Nanobody design against a phage tail protein

The target is a phage tail protein from a Desulfobacterales bacterium: MAFTSTDLTNVEAAIVALATGSRKVEVSIVGKTITYSERLAGLEKLKILRSTIQTELDSTAYPLRTYAKQGGRGA

The starting nanobody, numbered sequentially like the target: QVQLQESGGGLVQAGGSLRLSCAVSGISSSELTVYWYRQAPGKQRELVAIILPSGTSGYADSAKGRFTISRDNTKNTVYLQMDNLKPEDTAVYYCNADRYLNEYWGQGTQVTVSS

Here is the predicted structure of the unmutated complex.
């Protein structure tokens, strides 16, 4: 199951909410709801999750492209 | 190597304004989640503002409406604009950032608000 840009947005909103004073946050990721109820531990877990999602989205948004044209006609 | 360098602290009168800077070197600031924390004597450190790589930002209740966090990618710097300053804003302000599994801290800058 692949992460989406909506998943990233949801996690970022949760990070902001928890960091700025919320006692708990609920995050919907790939159709599942996860609750983070401890501010410091929740922030660390959310930061790791955001990093994971961003990494997968970067891989998907920049699929491997052939650069064979470098070997064809240089400018 | 990644480094954070804070500047812009100082003495200011109540009602005044101050802009803190967190200059980032060794990495693009656009890859970082950046936090501004503050700690007053005898108090616990508290988050003031946060800005994520996406530009999404947020503020603690004590800062809402008065402080603005922003990022200038051309200068690789994150700012905290502090307006309508009050004596209770007196604290050491810290720039903190993370990227993936790495965390970085600035040295702190003193802000003193006199009445």
């Amino acid at each position: 199951m692949a992460f989406t840009s909506t998943d990233l947005t949801n996690v970022e909103a949760a990070i902001v909410a928890l960091a700025t004073g919320s006692r708990k946050v609920e995050v919907s990721i790939v159709g599942k709801t996860i609750t983070y109820s401890e501010r410091l531990a929740g922030l660390e877990k959310l930061k790791i999750l955001r990093s994971t999602i961003q990494t997968e989205l970067d891989s998907t948004a920049y699929p491997l492209r052939t650069y064979a044209k470098q070997g064809g006609r240089g400018a | 190597q990644v480094q954070l360098q804070e500047s812009g602290g100082g003495l200011v009168q109540a009602g005044g304004s101050l802009r803190l800077s967190c200059a980032v070197s060794g990495i693009s600031s656009s890859e970082l989640t950046v936090y501004w924390y503050r700690q007053a004597p005898g108090k616990q450190r508290e988050l003031v503002a946060i800005i994520l790589p996406s530009g999404t930002s947020g503020y603690a209740d004590s800062a809402k409406g008065r402080f603005t966090i922003s990022r200038d990618n051309t200068k690789n710097t994150v700012y905290l604009q502090m307006d309508n300053l009050k004596p209770e804003d007196t604290a050491v302000y810290y720039c903190n950032a993370d990227r993936y599994l790495n965390e970085y801290w600035g040295q702190g800058t003193q802000v003193t608000v006199s009445s």

All structures and binding effects here are model predictions, and experiments might show something different.

1. The first candidate, P53L, is a poorer predicted binder than the starting design, which remains the reference. In CDR2, the binder's P53 rests against the target's R50; with leucine, the complex cannot be modelled reliably. Proline restricts the backbone, so it may help shape this loop.

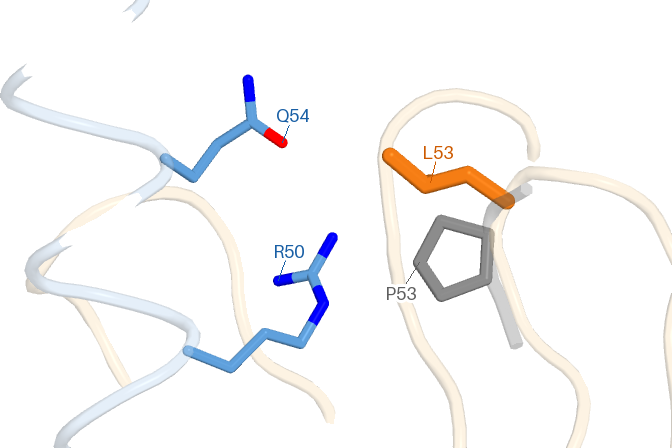
P53L near target R50 and Q54, with the old side chain in gray, the new one in orange and target residues in blue. These views use one predicted model apiece and draw its polar contacts as dashes; some don't hold up in repeat predictions, and the text doesn't count them.

2. L52F+D98E+Y100H comes out ahead in the prediction and becomes the reference. In CDR2, leucine reached the target's E12 and V16, and the larger phenylalanine adds I15 and R50. In CDR3, glutamate preserves the salt bridge to target K47, while histidine hydrogen-bonds to target S51, where tyrosine only packed. The nanobody repositions, and its T56 gains a hydrogen bond to target E12. Broader aromatic packing is a plausible contributor, but the replacements arrive together.

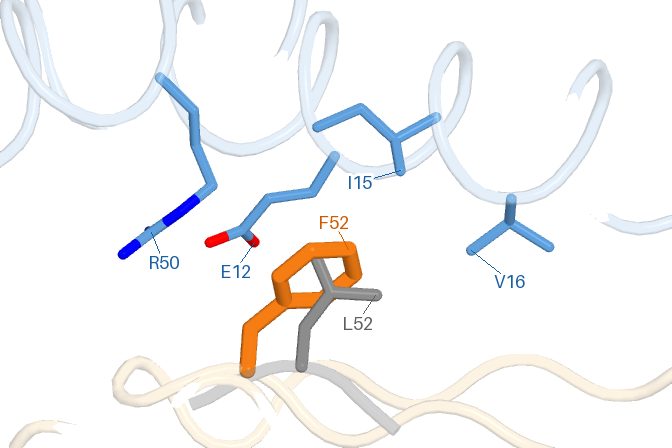
L52F with target E12, I15, V16 and R50.

3. With I50V, predicted binding is about unchanged, so we keep the reference. This CDR2 isoleucine lies against the target's V16, which the shorter valine only grazes. As the binder shifts, its S54 loses a hydrogen bond to target E12 and its T33 gains one to target R50. Such exchanges may cancel out.

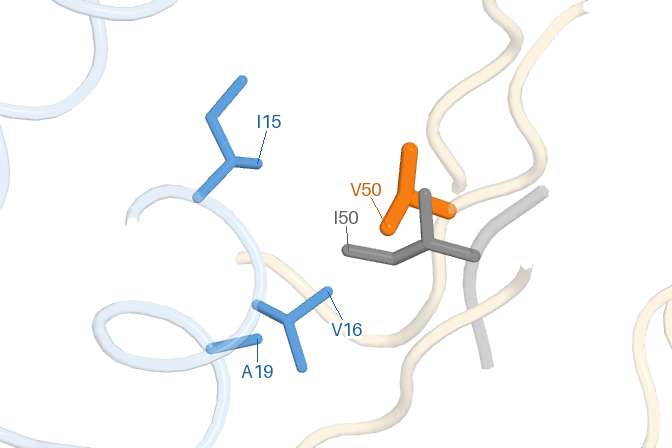
I50V with target I15, V16 and A19.

4. I50M+S54N also leaves predicted binding essentially unchanged and is not adopted. Flexible methionine reaches the target's I15 as well as V16, but asparagine gives up serine's hydrogen bond to target E12. The binder moves, and its T56 loses that bond too, while its T33 and Y37 form new ones. Again, gains may offset losses.

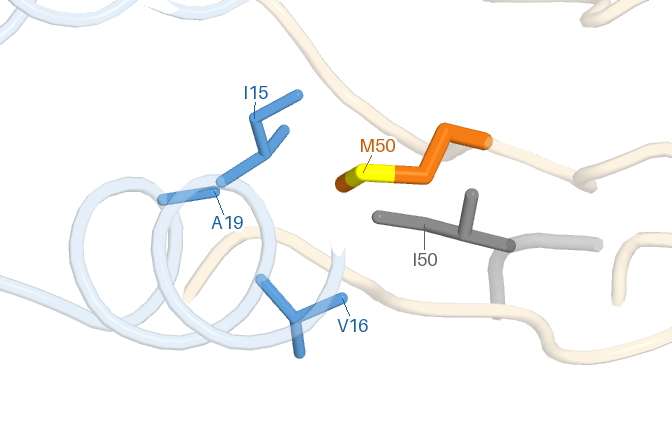
I50M with target I15, V16 and A19.

5. P53D+E98D is expected to be a weaker binder than the reference. It removes the proline beside the target's R50 and shortens the acid paired with target K47, and no dependable binding arrangement emerges. Aspartate at 98 made that salt bridge in the starting design, so suspicion falls more on losing the proline, as in candidate 1.

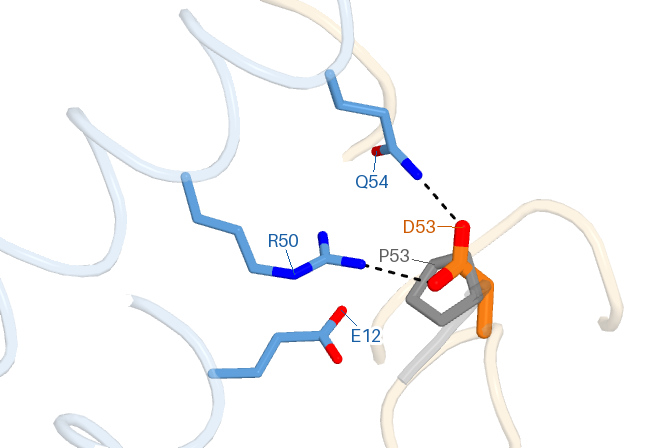
P53D with target E12, R50 and Q54.

6. F52R comes out far behind in the prediction, with the binder's placement uncertain. Phenylalanine covers the target's I15 and V16 and lies alongside E12 and R50. Arginine could in principle pair with that glutamate, but a positive charge probably sits badly between hydrophobic residues and another arginine.

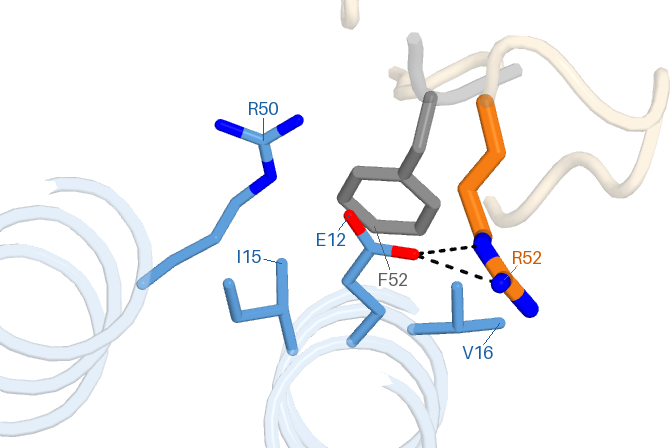
F52R with target E12, I15, V16 and R50.

7. For G58P+L101N, predicted binding is reduced. The binder's G58, in CDR2, only brushes target V16, whereas its L101, in CDR3, lies against target K47 and I48. Proline could strain the backbone, and polar asparagine is a poor substitute for a hydrophobic contact. The modelled complex is too uncertain to distinguish these explanations.

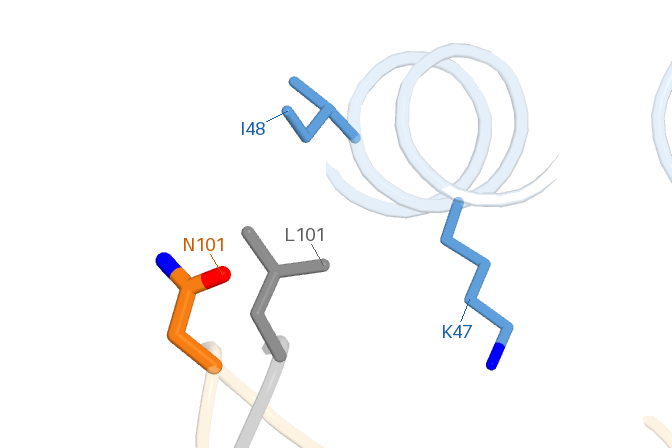
L101N near target K47 and I48, with the variant laid onto the earlier design's pose.

8. F52I is computed to be unfavorable, and the model finds no convincing fit. Isoleucine is still hydrophobic, but it is smaller and branches near the backbone. It probably cannot span the target surface from E12 to R50 as the flat ring does, suggesting that shape matters here.

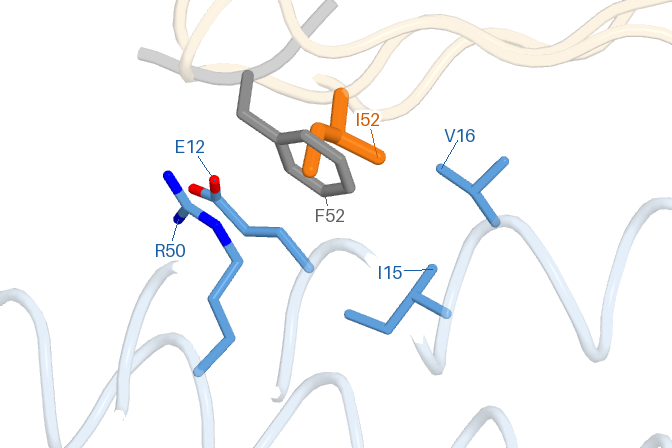
F52I with target E12, I15, V16 and R50.

9. F52W+L101D is a much poorer predicted binder, with no trustworthy position on the target. Tryptophan may be too bulky for the phenylalanine site, while aspartate puts a charge where leucine met the target's hydrophobic I48, even if K47 is nearby. Either could be responsible, and the reference stands.

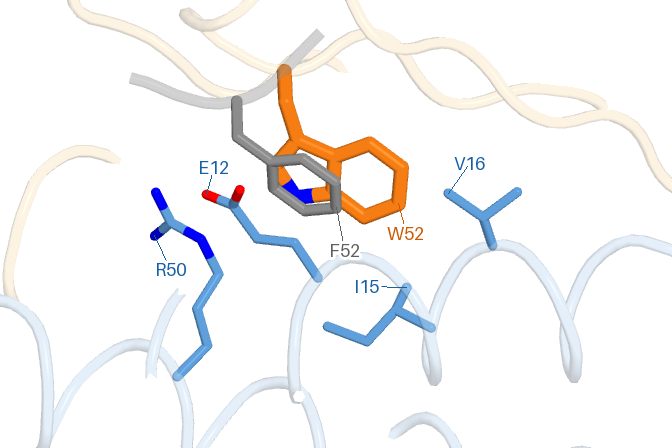
F52W with target E12, I15, V16 and R50.

10. F52L+T56L+H100N comes out level with the reference in the prediction and is not kept. Leucine at 52 loses the target's I15 and R50, asparagine loses the hydrogen bond to target S51, and the binder's E98 loses its salt bridge. Meanwhile, leucine at CDR2 position 56 trades threonine's hydrogen bond for packing against target E12, A13 and V16. That added hydrophobic coverage may compensate.

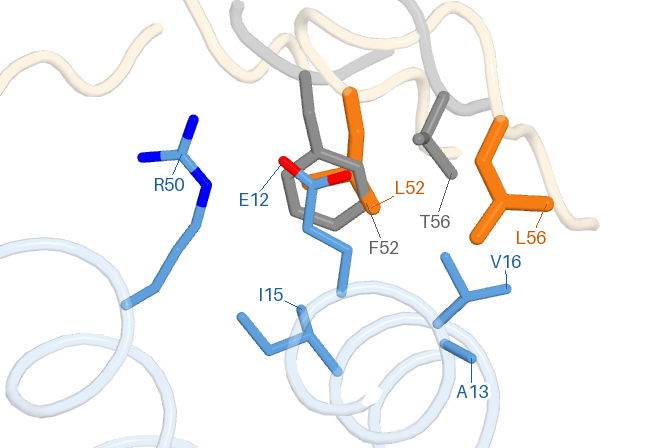
F52L and T56L with target E12, A13, I15, V16 and R50.

11. I50L+T56V is expected to be a much stronger binder, and we carry it forward as the reference. Leucine keeps isoleucine's contact with the target's V16. Valine, shaped like threonine but without its hydroxyl, gives up the hydrogen bond to target E12 and nestles against T9 and E12. Elsewhere, the binder's Y35 hydrogen-bonds to target K47 and its H100 reaches target T55, though its F52 leaves V16. A better hydrophobic fit seems likely, but neither replacement is tested alone.

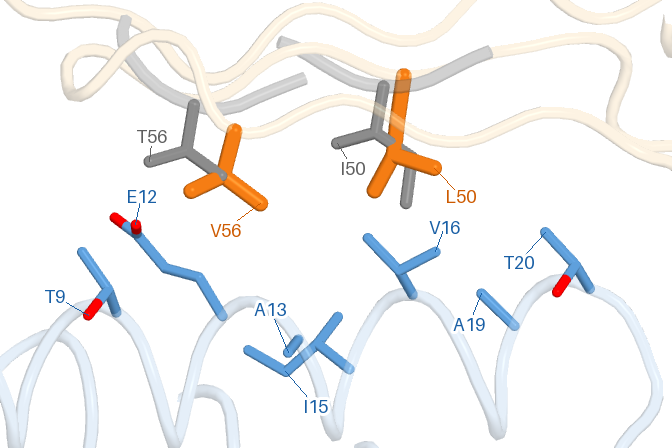
T56V and I50L with target T9, E12, A13, I15, V16, A19 and T20.

12. With Y35D+F52I+Y59F, predicted binding is sharply reduced and the docking becomes unreliable. In CDR1, aspartate replaces the tyrosine bonded to target K47 and may be too short to reach it. Position 52 loses its ring, already computed to be unfavorable in candidate 8. The binder's Y59 only skims target T20, so its hydroxyl may matter less.

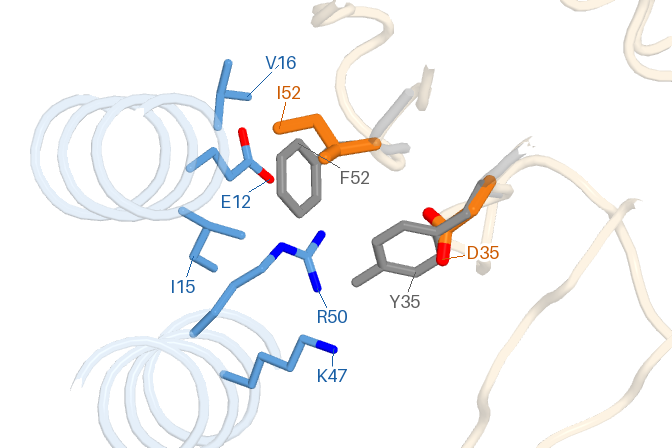
F52I and Y35D near target E12, I15, V16, K47 and R50, with the variant laid onto the earlier design's pose.

13. P53L+S54R+S57T falls far behind the reference in the prediction. Leucine meets the target's Q54, where proline lightly touched R50. Arginine loses serine's hydrogen bond to target E12 and finds no lasting partner despite their opposite charges, and threonine loses a faint contact with target V16. The binder's L50 and V56 also lose packing, suggesting that CDR2 as a whole is displaced.

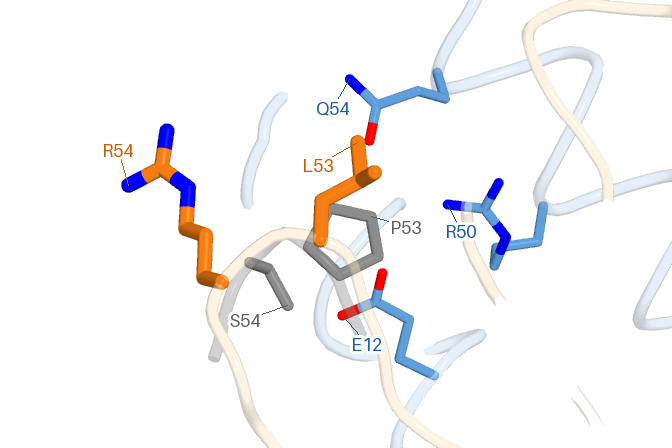
P53L and S54R with target E12, R50 and Q54.

14. F52L+N102R is computed to be strongly unfavorable. Leucine keeps the target's E12 but loses I15 and R50, and the shifted binder loses the hydrogen bonds made by its Y35 and S54. Position 102, in CDR3, has no persistent target contact with either side chain, so the missing ring is the likelier cause.

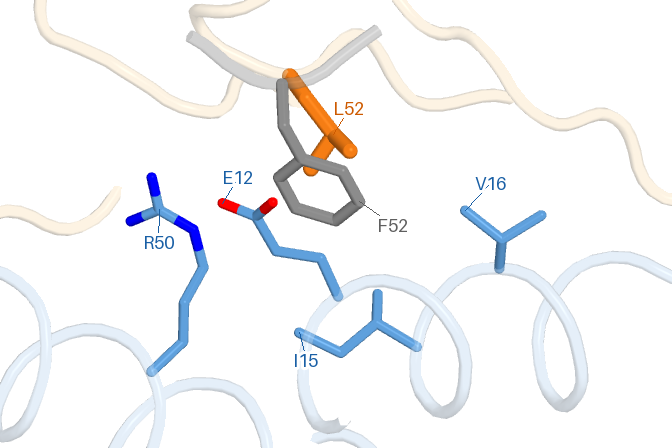
F52L with target E12, I15, V16 and R50.

15. F52Y is expected to be a far weaker binder, and its placement is unresolved. The ring remains, and only a hydroxyl is added. Perhaps the site among the target's E12, I15 and R50 has no room for that group, or buries it without a hydrogen-bond partner.

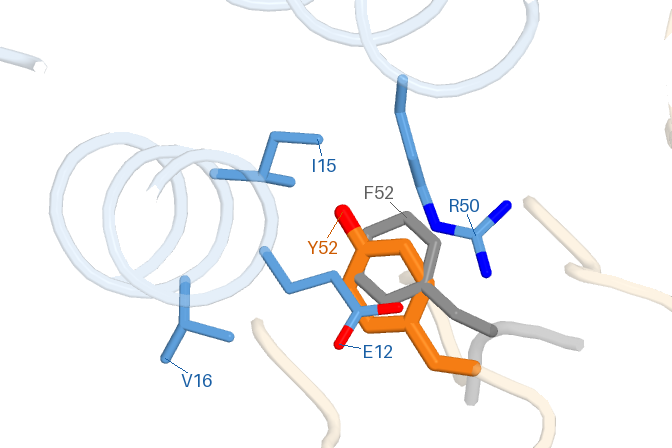
F52Y with target E12, I15, V16 and R50.

16. With L32Y, predicted binding is improved, making this the new reference. Neither leucine nor tyrosine at this CDR1 position stays in touch with the target, so the contacts do not explain the result. An indirect effect on loop shape is possible.

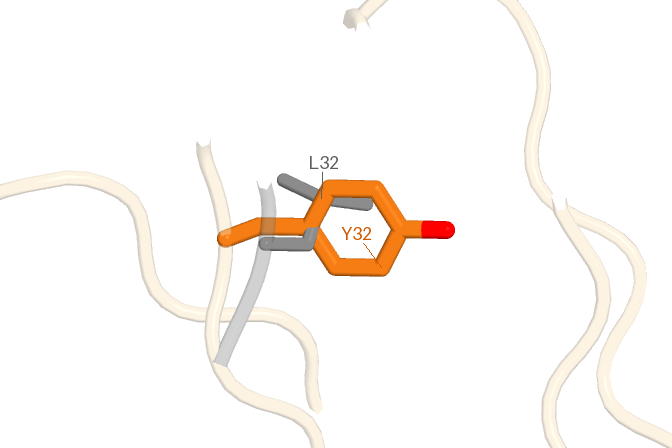
L32Y, with no target residue close enough to be drawn.

17. S57T comes out behind in the prediction and is set aside. Both side chains make only glancing contact with the target's V16, but the binder's Y35 loses its hydrogen bond to target K47. The extra methyl may subtly disturb how the nanobody sits.

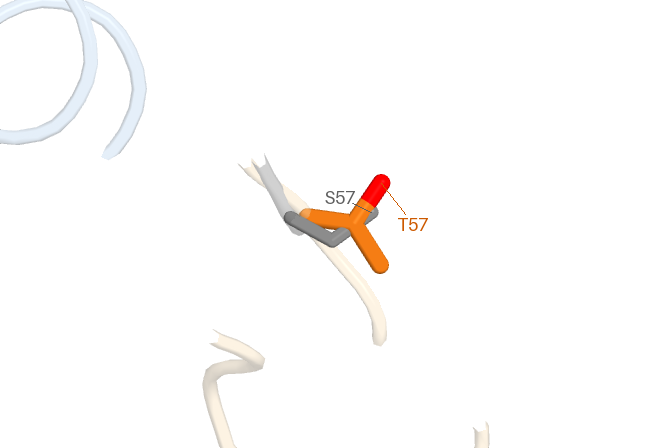
S57T, with no target residue close enough to be drawn.

18. F52L, on its own, is a much poorer predicted binder. Leucine touches the target's E12 and V16 but gives up I15 and R50, and the binder's Y35, V56 and E98 lose contacts too. This isolates phenylalanine's value in this reference, and suggests that other replacements masked its loss in candidate 10.

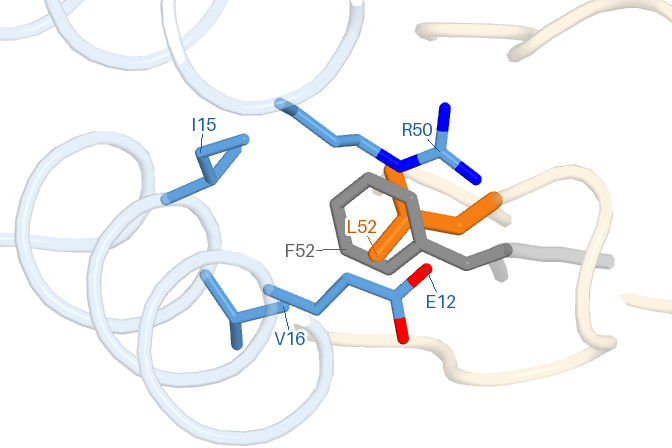
F52L with target E12, I15, V16 and R50.

The best design overall is candidate 16, carrying L32Y+I50L+L52F+T56V+D98E+Y100H. It is expected to be a much stronger binder than the starting nanobody, although its modelled interface is only moderately certain.

Its sequence is: QVQLQESGGGLVQAGGSLRLSCAVSGISSSEYTVYWYRQAPGKQRELVALIFPSGVSGYADSAKGRFTISRDNTKNTVYLQMDNLKPEDTAVYYCNAERHLNEYWGQGTQVTVSS

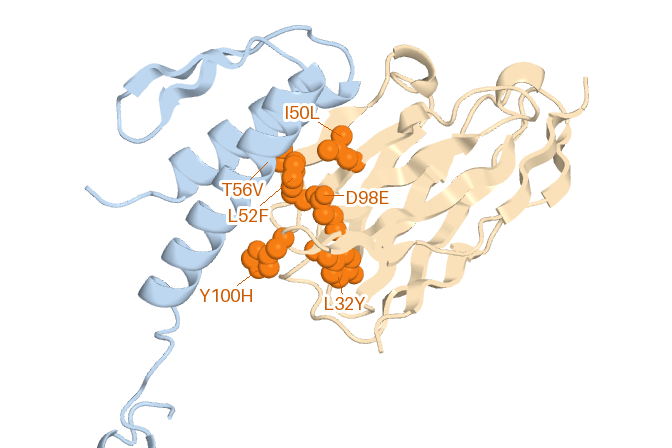
The whole final complex, with the target in pale blue, the binder in pale orange and side chains that differ from the start as orange spheres.

So what does this target want? The predictions favor hydrophobic cover for its helical surface from E12 to A19. The clearest preference is phenylalanine at binder position 52, against target E12, I15 and R50. Around it, they favor leucine at 50 and valine at 56 as a pair, with framework L47 against target A19 and serine at 54 hydrogen-bonding to target E12.

On the neighboring helical stretch, the favored design meets target K47 with an acid at 98 and a tyrosine hydrogen bond from 35. It offers histidine at 100 to target S51 and leucine at 101 to target I48. These choices are less firmly established, because they change only in combinations. Tyrosine at 32 is favored without any steady contact.

Above all, the predictions argue against making position 52 aliphatic, charged or larger than phenylalanine, even by a hydroxyl. They also discourage replacing the binder's P53, putting threonine at 57 and, more tentatively, making 101 polar.